# Side-chain substitutions in a minibinder against peptidoglycan-associated lipoprotein

The target is a peptidoglycan-associated lipoprotein from unclassified Acidobacteriota.

Target sequence: MTAARRGFLMMALVSSMAVLACAKKAAPVARPMPPPAPTTTPTTAPRPPAPPEPVAAPTVVPPEPVREDAITSASLDDLNRNSPLKPVFFALDSDVLSAEAQKALDDAAALLKRYPSWAVTLEGHCDERGTAEYNLALGERRAVAARAYLVSVGIPADRLRTVSYGKEFPFDPGHDDAAWAKNRRAHFVVTAK

Starting binder sequence: GFASLPEDEREKILKRIWRTVLRAARREVEEVERRSGPEAAKRKRDEVRPWLRRVQQELEKLL

Predicted complex (target, then binder):
Amino acid sequence: MTAARRGFLMMALVSSMAVLACAKKAAPVARPMPPPAPTTTPTTAPRPPAPPEPVAAPTVVPPEPVREDAITSASLDDLNRNSPLKPVFFALDSDVLSAEAQKALDDAAALLKRYPSWAVTLEGHCDERGTAEYNLALGERRAVAARAYLVSVGIPADRLRTVSYGKEFPFDPGHDDAAWAKNRRAHFVVTAK
Amino acid sequence: GFASLPEDEREKILKRIWRTVLRAARREVEEVERRSGPEAAKRKRDEVRPWLRRVQQELEKLL
């Protein structure tokens, strides 16, 4: 293990000390300055989430089915590295579940019913625009929306946790519309098998 | 003590700790990017992510 582990131990110590300083509440003008969308928006950035790159479904012939023995035997790290649970994408400044998001959640629900011992955390993410605190709250709303959908389709609430990352850990570090669309997501992590 | 607090108060405290941990982790990744470029930062994010997930799990046990 490297000197980076020492840095994280120091961060954990600092976090413990911060517990003693209970800052009640930021009462900010929480919203970042509204991005103008004054007139029409038809330029090049469609308001709906950019269509995801079609995930190249395994189109190999014969198709390679997901094998239960491989999923059952995989470590949590390996499972999450190549997760069968697809992320849920959102439009800018939105926690509303599109039809595509609902499809991904339906597929996730089917897997969670097939593997009833799995517990999952939904990690909410945002693109980099806006304040850190605004995006932390938005990420939480995204994760909560996805969880609520899964509960509504029959997944027990105690198998589902939420956490927000806000804008702090982007999936794509780029600074363009394509990267931002990928970062507007709720991401599944299997935390117990 | 903490354990005697109502659950909603414990949750608020733990969310503040989580925000502090996230900011510190972001600063470390940003430092790596400044020193060593975006590919090193990507590797650092990949190293930090499982540690953040472990920290989050430990915080959840305190609820």
């Amino acid at each position: 293990m490297t000197a980076a582990r020492r840095g994280f131990l120091m961060m954990a110590l600092v976090s413990s000390m911060a517990v003693l300083a209970c800052a009640k509440k930021a009462a900010p003008v929480a919203r970042p300055m509204p991005p103008p969308a004054p007139t029409t928006t038809p330029t090049t950035a469609p308001r709906p989430p950019a269509p995801p790159e079609p995930v190249a479904a395994p189109t190999v012939v014969p198709p390679e089915p997901v094998r239960e023995d491989a999923i059952t035997s995989a470590s949590l790290d390996d499972l999450n590295r190549n997760s069968p649970l697809k992320p849920v994408f959102f439009a800018l400044d939105s926690d509303v579940l599109s039809a595509e998001a609902q499809k991904a959640l339906d597929d996730a629900a089917a897997l969670l019913k097939r593997y009833p011992s799995w517990a999952v955390t939904l990690e909410g993410h945002c693109d980099e625009r806006g304040t850190a605190e605004y995006n932390l709250a938005l990420g939480e709303r995204r994760a909560v929306a996805a969880r609520a959908y899964l509960v509504s389709v029959g997944i027990p609430a105690d198998r589902l946790r939420t956490v927000s990352y806000g804008k702090e850990f982007p999936f794509d570090p780029g600074h363009d519309d394509a990267a931002w669309a990928k970062n507007r997501r709720a991401h599944f992590v299997v935390t117990a098998k | 003590g903490f354990a005697s607090l109502p659950e909603d108060e414990r949750e608020k405290i733990l969310k503040r700790i989580w925000r502090t941990v996230l900011r510190a982790a972001r600063r470390e990744v940003e430092e790596v990017e400044r020193r060593s470029g975006p590919e090193a930062a990507k590797r650092k994010r990949d190293e930090v992510r499982p540690w953040l997930r472990r920290v989050q799990q430990e915080l959840e046990k305190l609820l």

All structures and binding outcomes described here are computed rather than measured.

## Q56F

The Q56F mutant, altered in the binder's second helix, ranks higher than the starting design and becomes the parent sequence. Both glutamine and phenylalanine rest against target Val163, but an aromatic ring is probably a better partner than a polar amide for this hydrophobic strand residue. The binder also shifts, bringing its Arg49 against target Phe169.

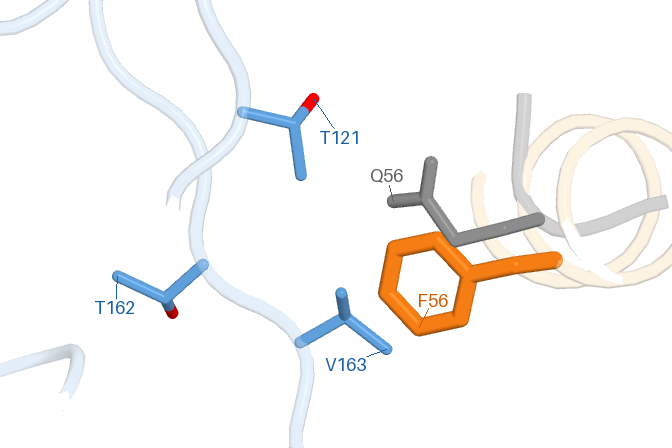
Q56F near target Thr121, Thr162 and Val163, with the old side chain in gray, the new one in orange and target residues in blue. Each close-up shows one of several predicted models, with close polar atoms joined by dashes; the text counts only contacts that most of the models share.

## V48L

V48L, also in the second helix, leaves predicted affinity about the same. Leucine meets the target's loop residue Phe169 just as valine does, suggesting that either aliphatic side chain is adequate. The parent sequence keeps valine.

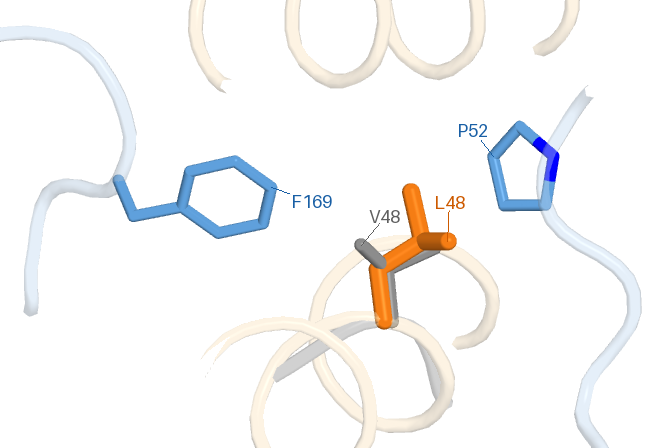
V48L with target Pro52 and Phe169, the old binder superimposed on the new pose.

## R19N

In the first helix, the predicted effect of R19N is neutral, and it is not adopted. Arginine forms a salt bridge with target Glu133 and lies against Leu136, whereas asparagine retains only the leucine contact. This charge pair therefore seems to contribute little.

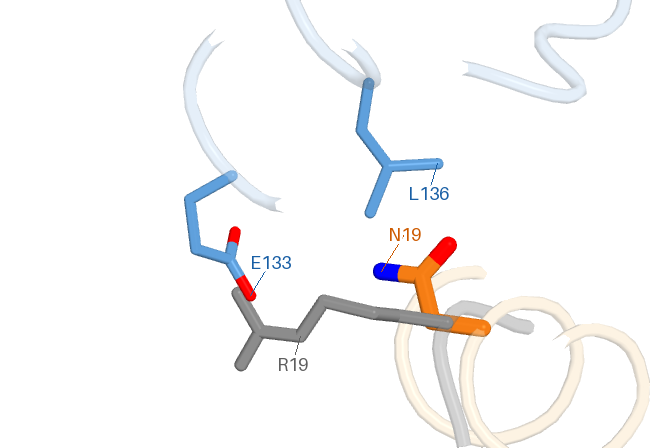
R19N beside target Glu133 and Leu136.

## K15L

K15L, one turn earlier, is predicted to diminish binding, so lysine stays. Lysine only grazes target Glu140, but leucine finds no stable partner, and binder Arg19 loses its contact with target Leu136. A positive charge plausibly suits this acidic neighborhood better than a hydrocarbon does.

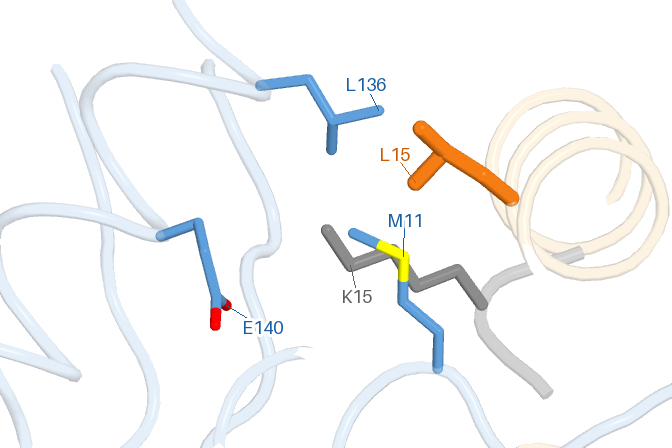
K15L with target Met11, Leu136 and Glu140.

## F2W

The F2W mutant, changed in the binder's N-terminal loop, ranks level with the parent sequence and is set aside. Neither ring touches the target consistently, so the larger indole apparently has nothing to engage.

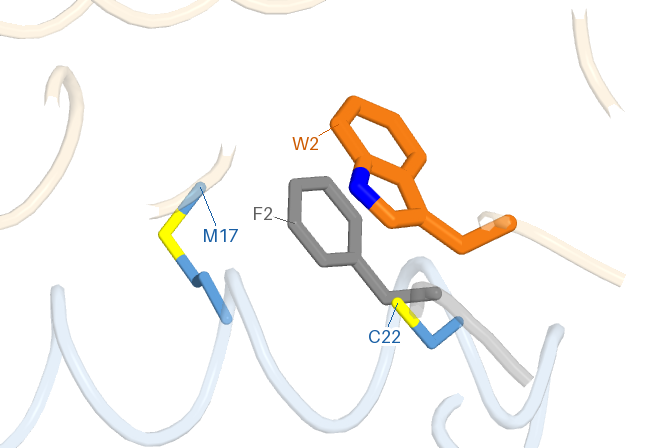
F2W with target Met17 and Cys22.

## W18Y

With W18Y in the first helix, predicted affinity is far lower. Tryptophan spans target Val163 and Tyr165 and hydrogen-bonds to the backbone of Ser164 between them. Tyrosine keeps only the Val163 contact. The indole, which is retained, appears to combine a broad surface with a well-placed donor in a way that a phenol cannot.

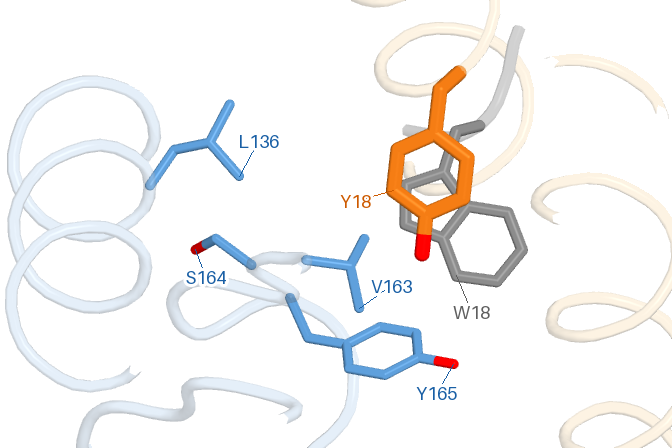
W18Y among target Leu136, Val163, Ser164 and Tyr165.

## L52I

The second-helix substitution L52I has a negative predicted effect and is dropped. Both isomers contact target Tyr165 and Phe169, so the contacts alone do not explain the result. Isoleucine's β-branch may fit less comfortably against the two rings or within the helix.

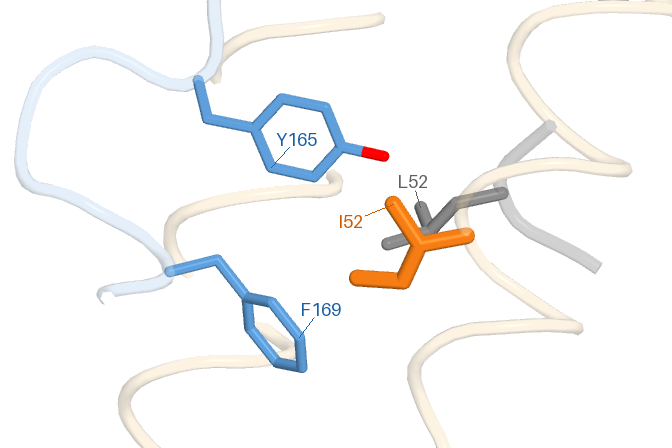
L52I beside target Tyr165 and Phe169.

## E60M

Near the end of the second helix, E60M is predicted to boost binding greatly, making Q56F/E60M the parent sequence. Methionine gives up glutamate's salt bridge with target Arg161 but still lies against that strand residue, where its flexible, nonpolar chain may suit the arginine's aliphatic stem.

The accompanying change in pose may also contribute. Binder Leu22 gains target Phe169, binder Phe56 reaches target Thr121, and binder Arg49 exchanges its Phe169 contact for a hydrogen bond to the backbone of target Pro170.

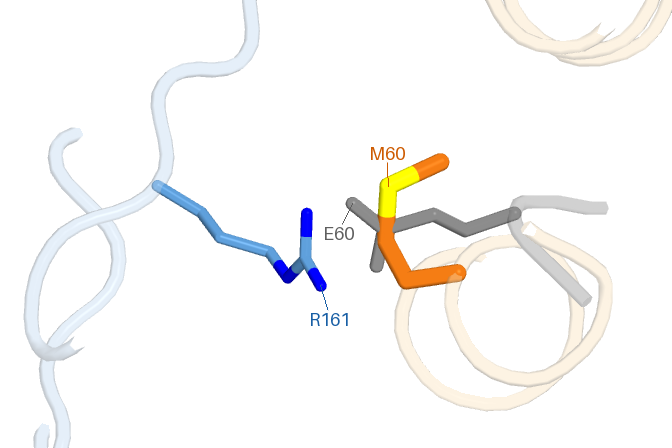
E60M beside target Arg161.

## K42E

Reversing a charge in the second helix with K42E makes no appreciable difference to predicted affinity. Neither residue has a lasting contact with the target, which probably accounts for the tolerance. The parent sequence is unchanged.

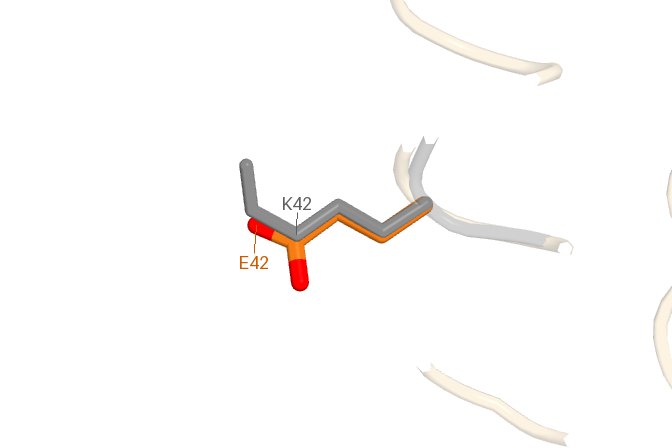
K42E with the old binder overlaid on the new pose and no target residue near enough to draw.

## M60S

The M60S mutant ranks lower than the parent sequence, which keeps methionine. Serine still touches target Arg161, but its short, polar side chain presumably covers less of it. Merely lacking a negative charge thus seems insufficient to match methionine.

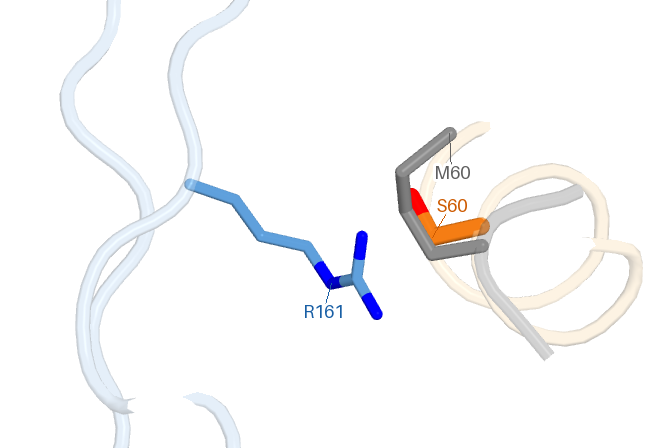
M60S beside target Arg161.

## R53H

The predicted effect of R53H, in the second helix, is strongly negative. Both residues contact target Val189, but arginine's salt bridge with target Glu123 becomes a hydrogen bond from the shorter, largely neutral histidine. This part of the target's sheet appears to need arginine's reach and charge, and Arg53 is kept.

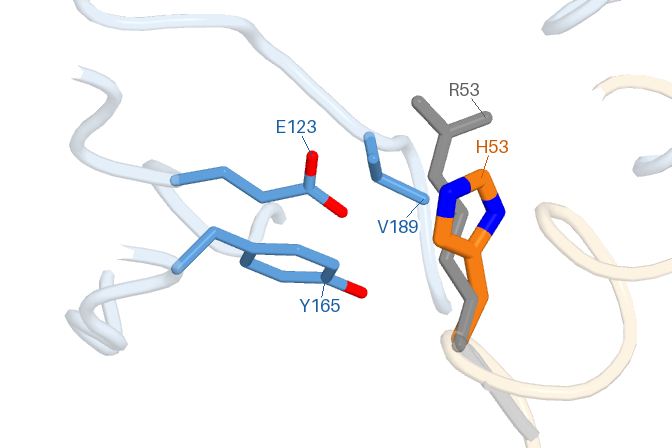
R53H with target Glu123, Tyr165 and Val189, the old binder superimposed on the new pose.

## E28I

Predicted affinity is lower for E28I, in the first helix, and the substitution is discarded. Neither side chain engages the target steadily, and binder Phe56 even gains a contact with target Arg161. The contacts offer no explanation for the decline.

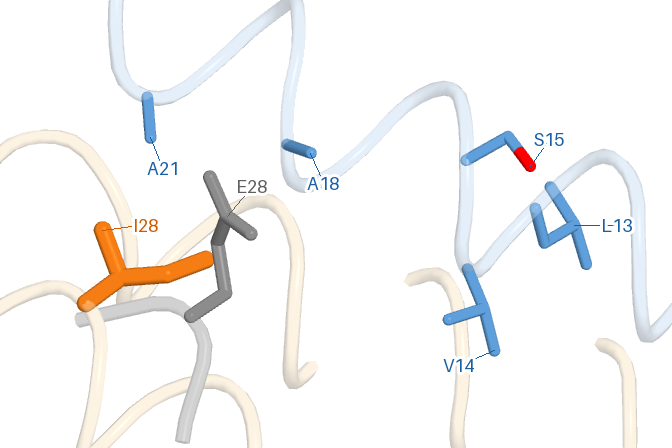
E28I with target Leu13, Val14, Ser15, Ala18 and Ala21.

## R26Y

R26Y, in the same helix, ranks about equal to the parent sequence and is not carried forward. Arginine lies against target Glu168 and hydrogen-bonds to its backbone, while tyrosine forgoes that bond and spreads over Glu168, Phe169 and Pro170.

Elsewhere, binder Glu11 gains a salt bridge with target Arg161, binder Trp18 trades its hydrogen bond to target Ser164 for a packing contact, and binder Leu52 loses target Tyr165. These gains and losses may roughly cancel.

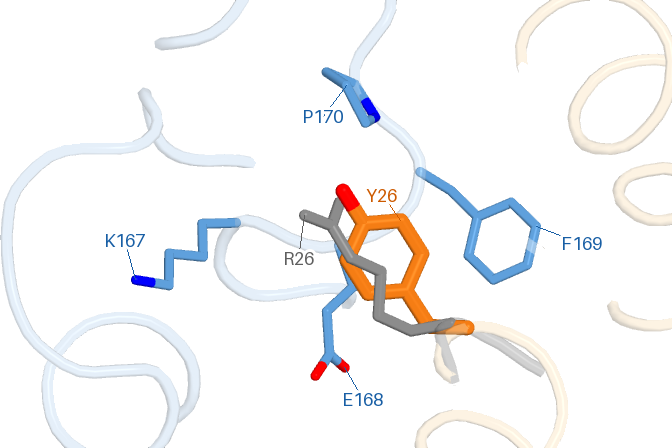
R26Y along target Lys167, Glu168, Phe169 and Pro170, the old binder overlaid on the new pose.

## W51F

Shrinking a second-helix ring with W51F is predicted to diminish binding, so tryptophan remains. The indole rests on Met11 in a target helix, whereas phenylalanine meets target Ser16 instead, and binder Leu22 separates from target Phe169. The loss of these hydrophobic contacts is a likely cause.

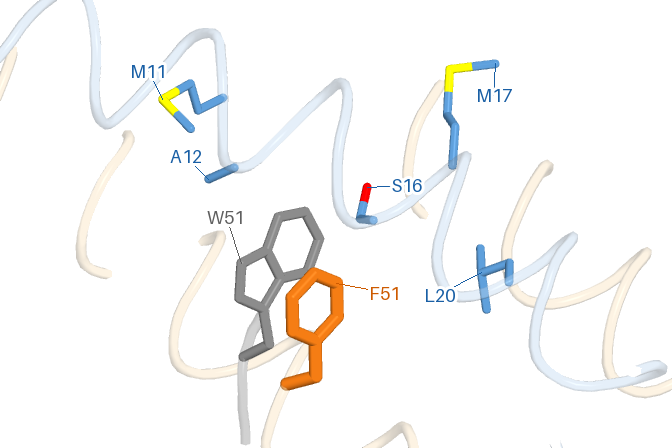
W51F with target Met11, Ala12, Ser16, Met17 and Leu20.

## E28M

The E28M mutant ranks lower and is not retained. Like glutamate and isoleucine, methionine makes no persistent target contact here, leaving the cause uncertain. Since both branched and unbranched hydrophobic residues do worse, glutamate may serve the binder itself, perhaps by stabilizing its highly charged first helix.

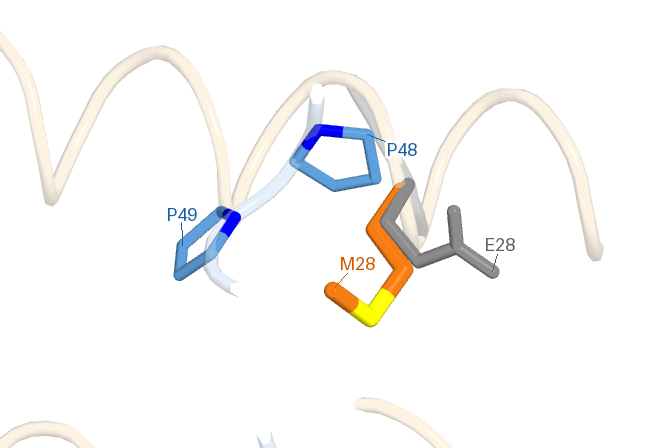
E28M with target Pro48 and Pro49, the old binder superimposed on the new pose.

## M60W

M60W has a negative predicted effect, and methionine again stays. Tryptophan preserves the contact with target Arg161, but binder Lys15 loses the salt bridge that it now makes with target Glu140 in the parent sequence. Target Phe169 also gains binder Arg49 while losing Leu22. Taken with glutamate and serine, this suggests a preference for a flexible, nonpolar residue of intermediate size.

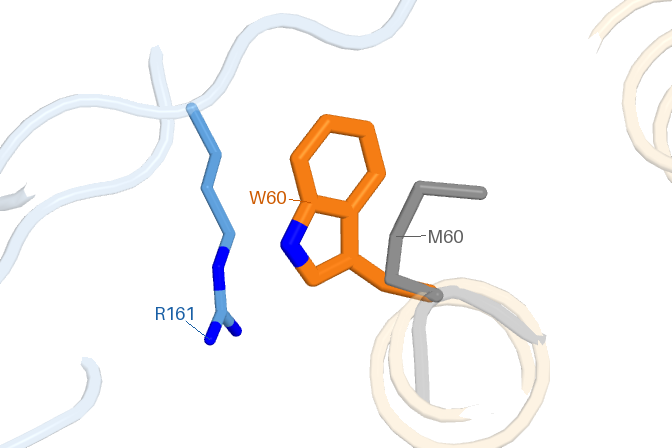
M60W beside target Arg161, the old binder overlaid on the new pose.

## R23F

With R23F in the first helix, predicted affinity is higher, and the substitution joins the parent sequence. Arginine only brushes target Glu133 and Leu136, whereas phenylalanine settles against Ala132 and Leu136 on a target helix and Glu168 in a nearby loop. The ring probably covers nonpolar surface that arginine leaves underused.

Binder Glu11 also gains a salt bridge with target Arg161, and binder Trp18 packs against target Ser164 in place of its hydrogen bond. Both changes occur in R26Y without net benefit, which points tentatively to the new ring as the source of the gain.

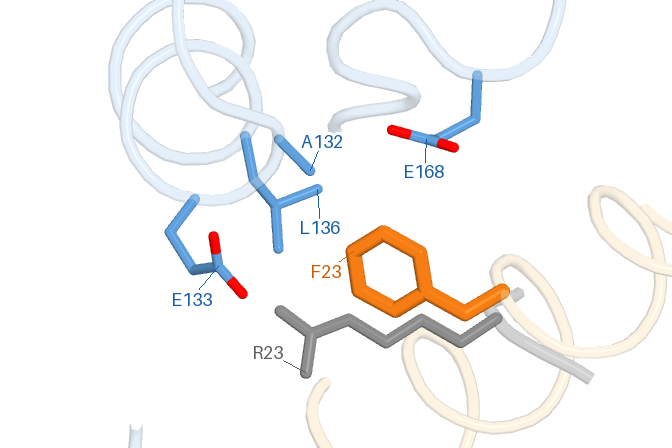
R23F among target Ala132, Glu133, Leu136 and Glu168.

## The resulting design

The best design overall is R23F/Q56F/E60M, which ranks far higher than the start and has a confidently predicted interface.

Final binder sequence: GFASLPEDEREKILKRIWRTVLFAARREVEEVERRSGPEAAKRKRDEVRPWLRRVFQELMKLL

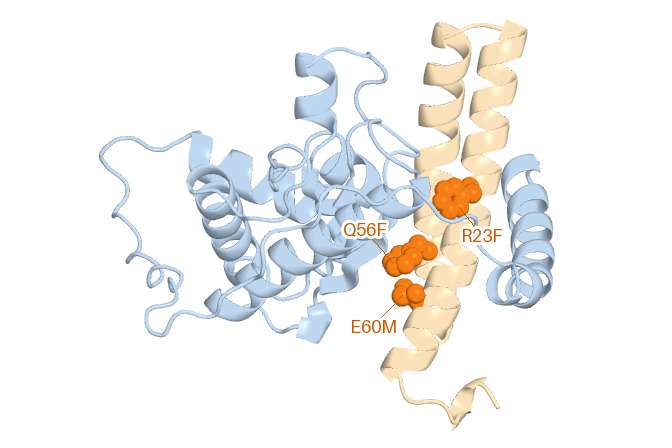
The whole complex, with the target in pale blue, the binder in pale orange and the R23F/Q56F/E60M side chains as orange spheres.

## What the target asks of a binder

The predictions favor nonpolar packing along the target's strands, supported by specific polar contacts. Binder Trp18, over target Val163 to Tyr165, and binder Arg53, paired with target Glu123, are the costliest to replace among the positions tested. Phenylalanine is preferred at binder position 56, against target Val163, and at 23, against target Ala132 and Leu136. At position 60, methionine suits target Arg161 better than an acidic, small or bulky residue does.

Around target Tyr165 and Phe169, the models prefer leucine to isoleucine at binder position 52 and accept valine or leucine at 48. They also favor binder Lys15 near target Glu140 and binder Trp51 on target Met11. Binder positions 2, 19, 26 and 42 each tolerate the one alternative tried.

The predictions argue against smaller rings at 18 and 51, loss of positive charge at 15 and 53, and hydrophobic replacement of binder Glu28. Salt bridges are best judged individually: the one from Arg53 appears important, while the one from Glu60 is worth trading for methionine. Because the pose shifts in every mutant, these preferences are inferences about the whole modelled interface as much as about single contacts.